Student: Which surface of the target does the binder cover?

Tutor: A patch of strands and loops, rich in lysine and arginine and including a tryptophan, on the PH domain of human 1-phosphatidylinositol 4,5-bisphosphate phosphodiesterase delta-4. All structures and binding outcomes here are computed predictions, and none comes from an experiment.

Student: The target sequence is: LLMQEGMPMRKVRSKSWKKLRYFRLQNDGMTVWHARQARGSAKPSFSISDVETIRNGHDSELLRSLAEELPLEQGFTIVFHGRRSNLDLMANSVEEAQIWMRGLQLLVD

The starting design, an 86-residue minibinder, is: SLADLKEIVDQFLNPFKSDLEDFIKDLFKLSTQLFFTGSSEAAQKIKKLINDFKKHLKDSFDKFIKDLKQLRKEVEARRAAGLPPN

Co-folded model of the target and the binder:
């Protein structure tokens, strides 16, 4: 429900490259889109069917390297099937991170 | 193996394409702000953006080189063990 309203989270590529994106689960419950602005053109980010598992931010070496800047409890990692690189995200709050981690895990199951 | 090499290259290039697009879009937006306002804040943000992207590129390239070195070690270990190329 809240995932379908859209949430800002940081896409973390490296310690120096973190970009804010608005992530939203589409109404079909199967795709997540992202946009650079809260209102604006969005594009597909990933499909639920591509997700292998959701990992806690503590399991990501990259997110751990940022623990002094941002709480690890706000971070999580989406692991995809196949060769696709992991997606490390930092939510604005622990509650929002939990919504996405638990929601995504439920949809993957 | 060639498949392993392609994976290492793709892990470097695919995020780079997206990150470069993000850099260009952010740079254009800040440059437009600077053009219309002349603000020192916009100029400082451009400097920071460029520095952050440069550091990001270095980190990405260092990982790419590290992965290539690891692949080389794995190939050498297979040859030392008498195994065929992977």
């Amino acid at each position: 429900l809240l995932m379908q309203e859209g949430m800002p989270m940081r896409k973390v590529r490296s310690k120096s490259w973190k970009k804010l994106r608005y992530f939203r689960l589409q109404n079909d419950g199967m795709t997540v889109w992202h946009a650079r602005q809260a209102r604006g053109s969005a594009k597909p980010s990933f499909s639920i069917s591509d997700v292998e598992t959701i990992r806690n931010g503590h399991d990501s070496e990259l997110l751990r390297s940022l623990a002094e800047e941002l709480p690890l409890e706000q971070g999580f990692t989406i692991v995809f099937h196949g060769r696709r690189s992991n997606l490390d995200l930092m939510a604005n709050s622990v509650e929002e991170a939990q919504i996405w981690m638990r929601g995504l895990q439920l949809l993957v199951d | 193996s060639l498949a392993d090499l392609k994976e290492i290259v793709d892990q470097f290039l695919n995020p780079f394409k997206s990150d470069l697009e993000d850099f260009i879009k952010d740079l254009f937006k800040l440059s437009t702000q600077l053009f219309f306002t002349g603000s020192s804040e916009a100029a400082q943000k451009i400097k920071k953006l460029i520095n952050d992207f440069k550091k990001h590129l270095k980190d990405s390239f260092d990982k790419f080189i590290k992965d290539l070195k690891q692949l080389r070690k794995e190939v050498e270990a297979r040859r030392a063990a008498g195994l065929p190329p992977n």

How do they meet?

Tutor: On binder helix 1, D19, D22 and D26 form salt bridges with basic target residues. Binder D19 and F23 also rest against target W17, as do L49, D52, F53 and H56 from helix 2.

Student: Would F53->D with K55->G count as affinity maturation?

Tutor: No, predicted affinity erodes sharply. In the starting design, binder F53 lies against target W17 and binder K55 against target S16. The variant has no reliable bound pose, so its contacts are unknown. A charge beside the tryptophan and a helix-loosening glycine could both contribute.

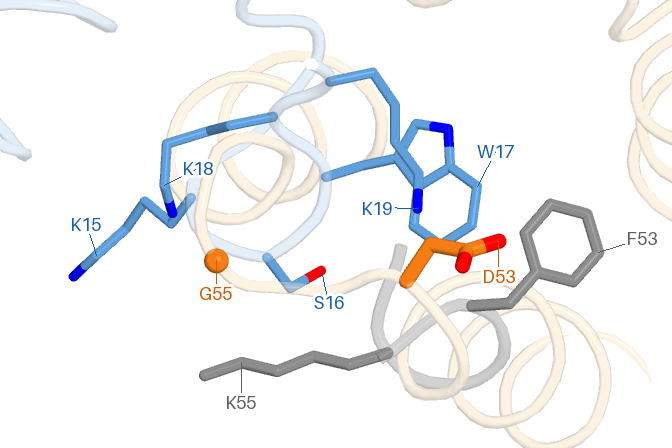
F53->D and K55->G overlaid on the earlier pose near target S16 and W17, with old side chains gray, new ones orange and target residues blue. Throughout, dashed lines are the polar contacts of just the one model drawn; a bond that most other predictions lack is treated as absent in the text.

Student: Do E21->D, D26->L and F53->S leave the target bound more firmly?

Tutor: No, far less firmly in the prediction, with no dependable placement. Binder E21 only grazes target K43, but binder D26 pairs with target K19 and R36, which leucine cannot do. Serine also lacks the ring that meets target W17. The effects cannot be separated.

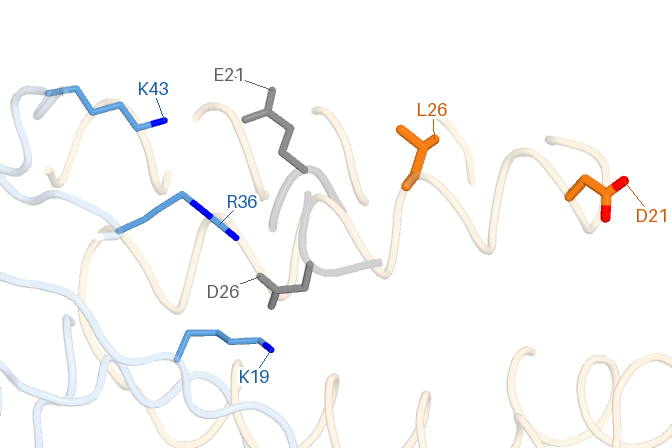
D26->L and E21->D overlaid on the earlier pose, with target K19, R36 and K43.

Student: Does binding get worse or better with F23->M and D52->E?

Tutor: Much worse, most likely. Both original residues touch target W17, and binder D52 also makes a backbone hydrogen bond with target S16. The replacements keep the hydrophobic and acidic character, yet no convincing complex emerges, suggesting that shape matters at one or both sites.

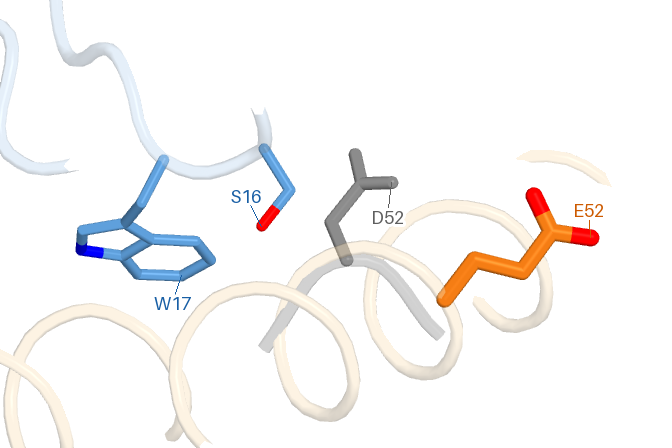
D52->E superimposed on the earlier pose beside target S16 and W17.

Student: If we introduce D22->N, should we expect the binder to improve?

Tutor: No, expect a large decline. Binder D22 forms salt bridges with target K11, R21 and R36. Asparagine is nearly the same size but neutral, and this replacement alone leaves the pose uncertain. That basic cluster appears to need a negative charge.

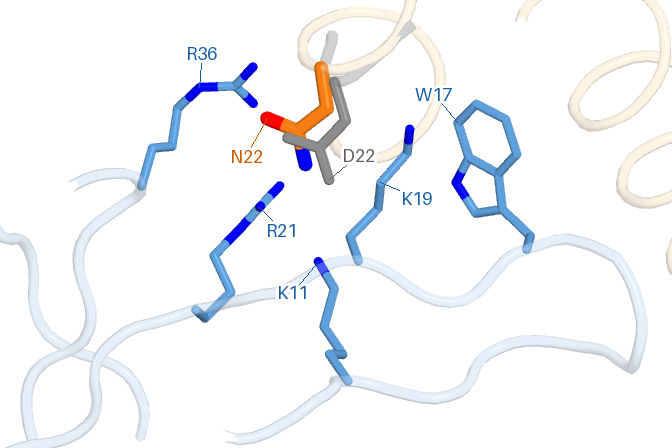
D22->N overlaid on the earlier pose among target K11, R21 and R36.

Student: How would binding shift with D19->E and D52->M?

Tutor: It would likely weaken greatly. Binder D19 lies against target R13 and W17 and pairs with the arginine, while binder D52 meets target S16 and W17. The new contacts are unresolved, but longer side chains may fit poorly at either site.

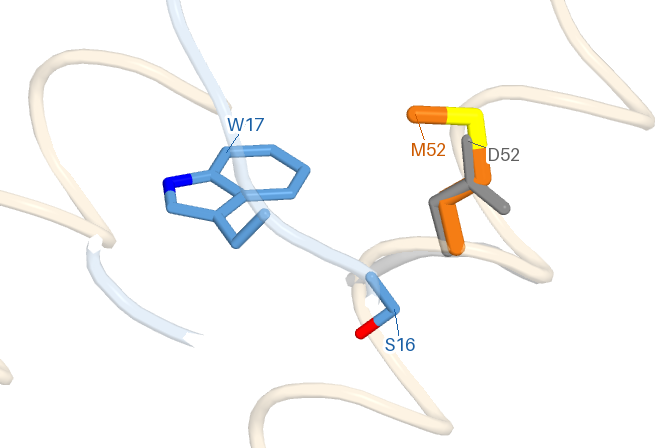
D52->M placed on the earlier pose near target S16 and W17.

Student: Would D22->E, K25->D and F53->W mature affinity?

Tutor: No, computed affinity erodes, and no trustworthy pose remains. The replacements lengthen the acid facing target K11, R21 and R36, reverse a charge beside R36, and enlarge the ring against W17. Adding negative charge is apparently not enough, even on a basic surface.

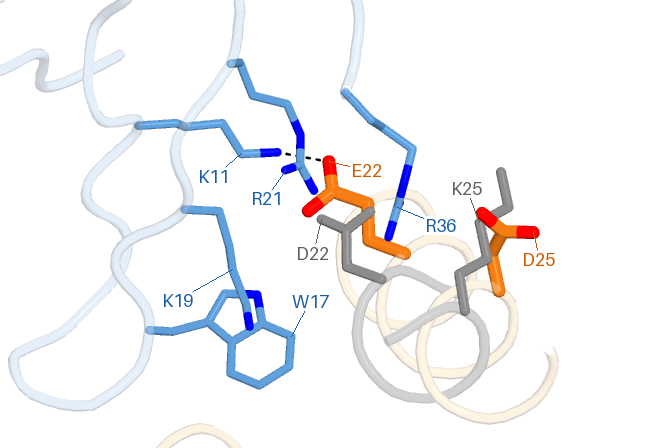
D22->E and K25->D with target K11, R21 and R36.

Student: Is the target held more firmly with E7->F and K25->F?

Tutor: Yes, more firmly by prediction, and this becomes the best design so far. Binder E7 hardly reaches target R83, whereas F7 rests against it. Binder F25 keeps the contact with target R36, adds Q37, and removes a positive charge near target K43. Better packing and less repulsion may both help.

Elsewhere, binder A3 gains a backbone hydrogen bond with target R83, binder P15 meets target R13, and binder S18 hydrogen-bonds to target K11. Binder D26 loses its bridge to target R36.

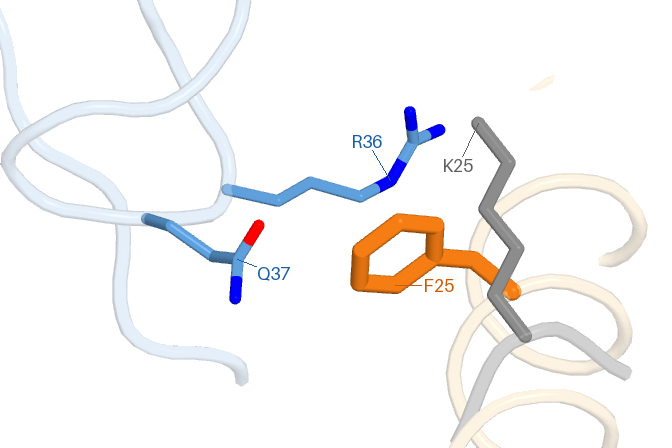
K25->F beside target R36 and Q37.

Student: With F7 and F25 carried forward, is binding worse or better after D19->G?

Tutor: Far worse, the prediction says, with no reliable docking. Glycine removes the side chain that pairs with target R13 and touches W17, and it may also destabilize helix 1. This time position 19 alone is responsible.

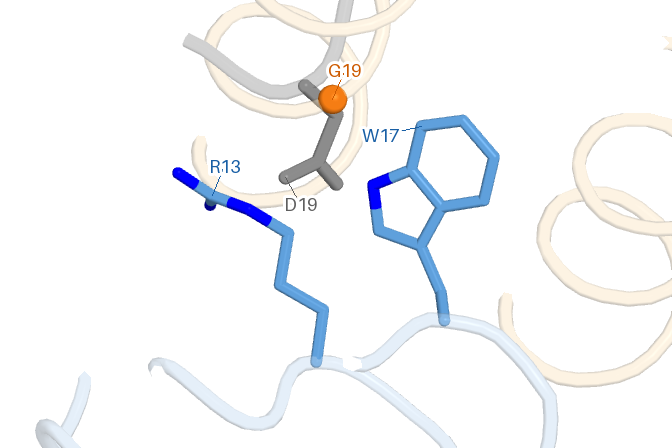
D19->G beside target R13 and W17.

Student: Should we expect an improvement from A3->S?

Tutor: No, expect no meaningful change. Either residue makes the backbone hydrogen bond with target R83, so the hydroxyl seems to add little. The binder keeps A3.

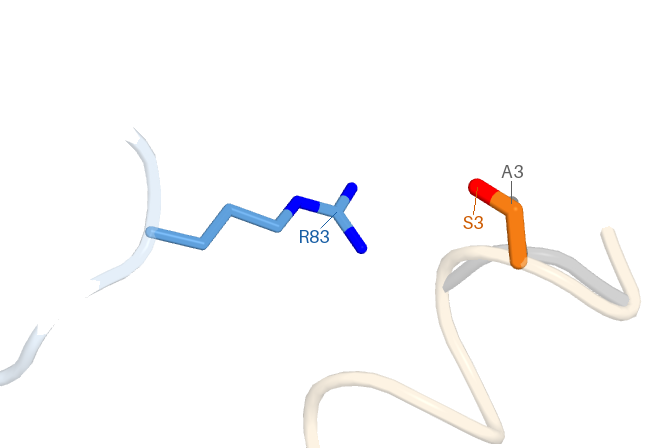
A3->S near target R83, with the old binder overlaid on the new pose.

Student: How would binding respond to F7->W and D26->Y?

Tutor: It is predicted to weaken greatly, leaving the binder's placement unclear. Tyrosine gives up binder D26's salt bridge to target K19, and tryptophan puts a larger ring where binder F7 meets target R83. Lost charge, added bulk or both could be responsible.

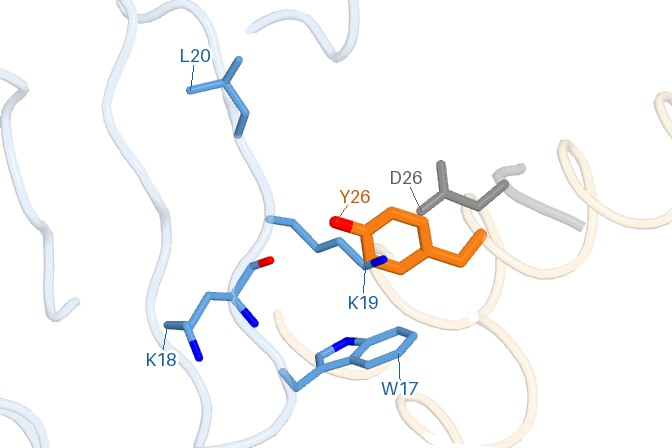
D26->Y overlaid on the earlier pose near target W17, K18, K19 and L20.

Student: Is D22->Q an affinity-maturing replacement?

Tutor: No, modelled affinity falls. Binder Q22 lies against target W17 and K19 and hydrogen-bonds to R21, but the salt bridges to target K11, R21 and R36 disappear, as does binder S18's bond to target K11. As with asparagine, a neutral amide seems a poor substitute for the charge.

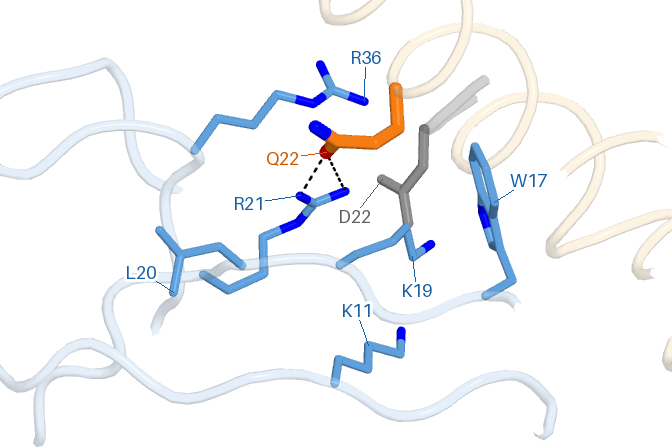
D22->Q among target K11, W17, K19, R21 and R36.

Student: Does F53->Y hold the target more firmly than the best design so far?

Tutor: No, about as firmly, as computed. Tyrosine sits against target W17 as phenylalanine does, which suggests that the shared ring supplies the contact and the hydroxyl is tolerated. Binder F53 stays.

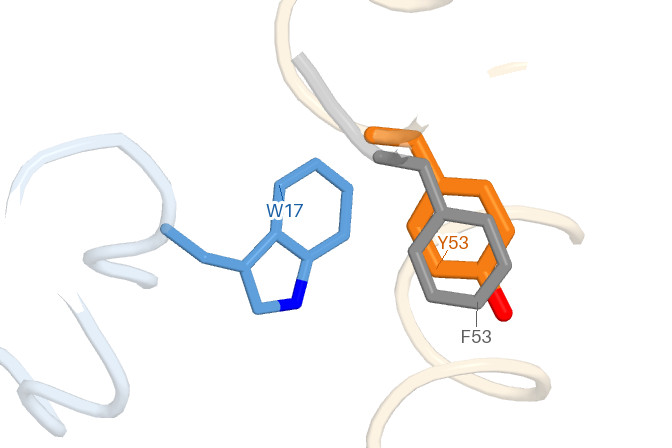
F53->Y beside target W17.

Student: Does binding get worse or better with F7->Y, F25->D and L49->F?

Tutor: Much worse, most likely, and no clear pose is predicted. Binder F7 meets target R83, binder F25 covers target R36 and Q37, and binder L49 touches target W17. Losing the ring at 25 or crowding the tryptophan could hurt, but neither effect is isolated.

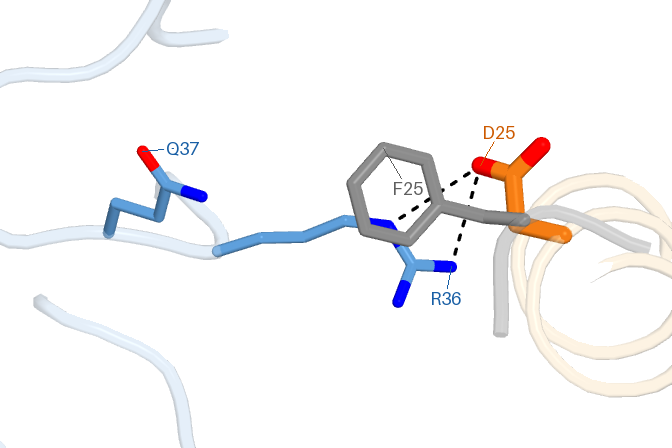
F25->D beside target R36 and Q37.

Student: If we pair F7->Y with A3->E, should the binder improve?

Tutor: No, expect essentially the same binding. Binder Y7 preserves the packing against target R83, while E3 loses the backbone hydrogen bond and only brushes that arginine. Neither is kept. Tyrosine seems acceptable at 7, which points toward positions 25 and 49 in the previous variant.

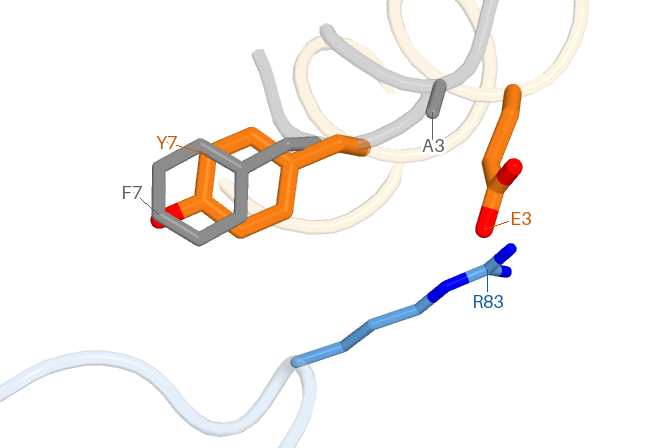
F7->Y and A3->E near target R83.

Student: How would binding shift if the binder took on F25->S and K29->S?

Tutor: It is expected to weaken. Binder S25 hydrogen-bonds to target R36, and binder D26 regains its bridge to that arginine, but the ring's packing against target R36 and Q37 is gone. Binder position 29 has no lasting contact either way, so the lost ring is the likelier cause, though unproven.

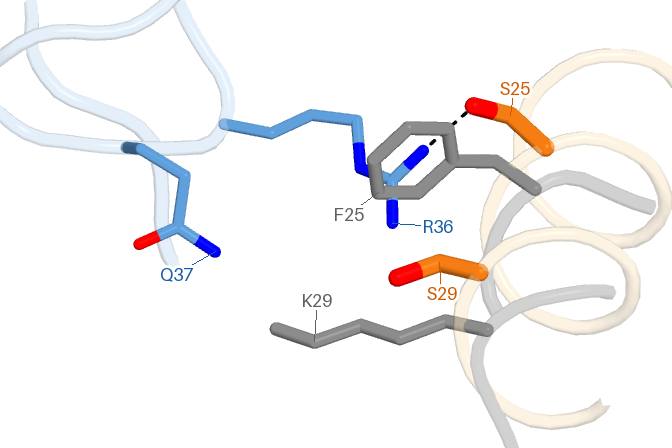
F25->S and K29->S with target R36 and Q37.

Student: Would D26->E with L49->Y mature affinity?

Tutor: No, predicted affinity drops steeply, and the bound arrangement becomes uncertain. Glutamate keeps the charge that pairs with target K19 but extends its reach, while tyrosine is bulkier than the leucine against target W17. Either might spoil a close fit.

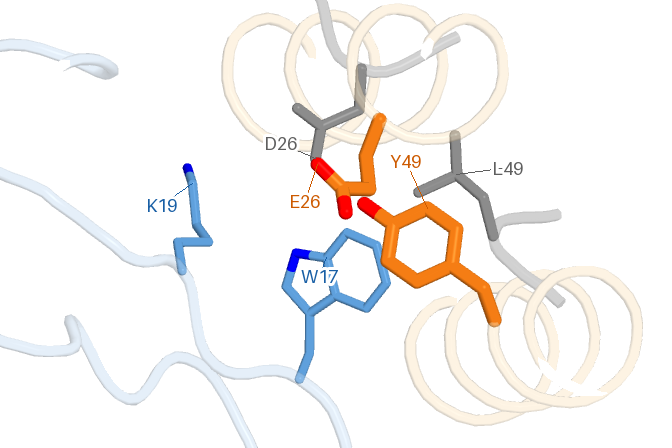
L49->Y and D26->E near target W17 and K19.

Student: Do F7->R, S18->E and F25->Y leave the target more firmly bound?

Tutor: Yes, more firmly in the model, and all three enter the best design so far. Binder S18's hydrogen bond to target K11 gives way to salt bridges from E18 to target K11 and R13. Binder Y25 still lies against target R36 and now hydrogen-bonds to Q37. Binder R7 scarcely contacts target R83, so the new polar contacts plausibly outweigh the lost F7 packing.

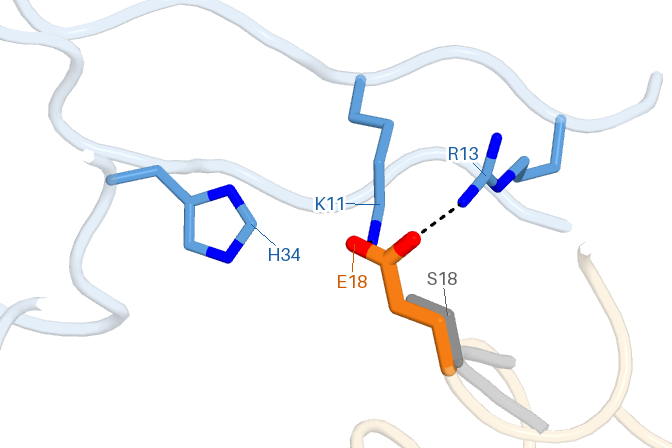
S18->E with target K11, R13 and H34.

Student: From there, is binding worse or better with D19->P and F53->R?

Tutor: Far worse, by prediction, with no credible pose. Proline removes the salt bridge to target R13 and tends to disrupt helices. Arginine replaces the ring against target W17 with a positive charge facing an already basic surface. Both are plausible causes.

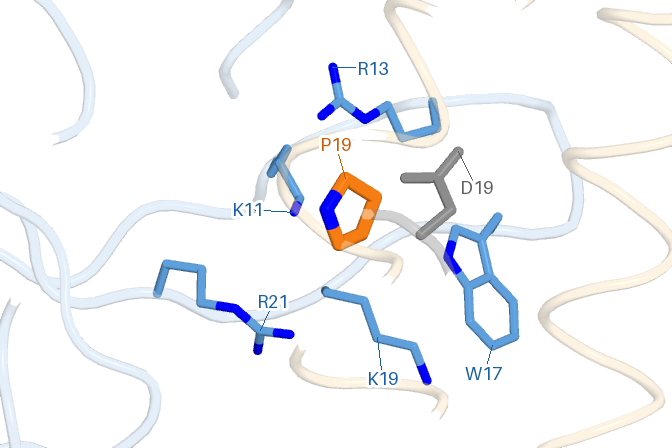
D19->P overlaid on the earlier pose near target R13 and W17.

Student: If we introduce P15->N, should we expect an improvement?

Tutor: Yes, improvement is expected, and N15 is kept. Binder P15 only skims target R13 and S85, whereas asparagine rests against R13 and hydrogen-bonds to S85. Binder R7 and Q11 now lie against target R83, with Q11 hydrogen-bonding to its backbone. Removing proline may let helix 1 settle closer here, although salt bridges from binder E18 to target K11 and binder E21 to target K43 are lost.

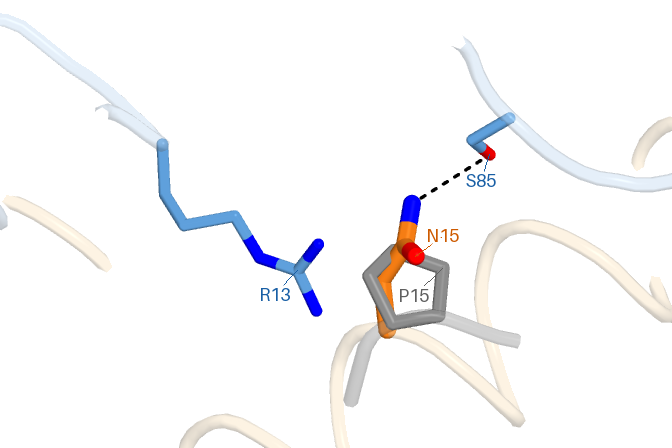
P15->N beside target R13 and S85.

Student: Which design is best overall?

Tutor: The one carrying E7->R, P15->N, S18->E and K25->Y relative to the start. Its predicted binding is far better, and its interface is confidently modelled. Its sequence is: SLADLKRIVDQFLNNFKEDLEDFIYDLFKLSTQLFFTGSSEAAQKIKKLINDFKKHLKDSFDKFIKDLKQLRKEVEARRAAGLPPN

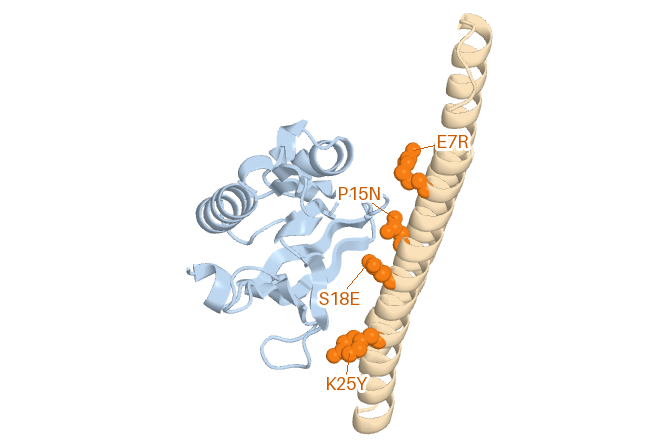
The final complex, with the target pale blue, the binder pale orange and side chains that differ from the start as orange spheres.

Student: What does this target want from a binder?

Tutor: The predictions favor well-placed acids along helix 1: D19 for target R13, and D22 for target K11, R21 and R36. Single replacements support both. Binder D26 facing target K19 and binder E18 facing target R13 also look useful, though that evidence comes from combined replacements.

Around target W17, they favor keeping binder F23, L49, D52 and H56, with phenylalanine or tyrosine at 53, although H56 is never varied. They also favor an aromatic ring at binder position 25 against target R36 and Q37, and asparagine over proline at 15, near target S85. Binder positions 3 and 7 appear more permissive.

They argue against neutralizing binder D22 or stripping away D19. Variants that lengthen the interface aspartates, enlarge L49 or remove the ring at 53 also fare poorly, so charge appears to help when reach and packing suit the site too.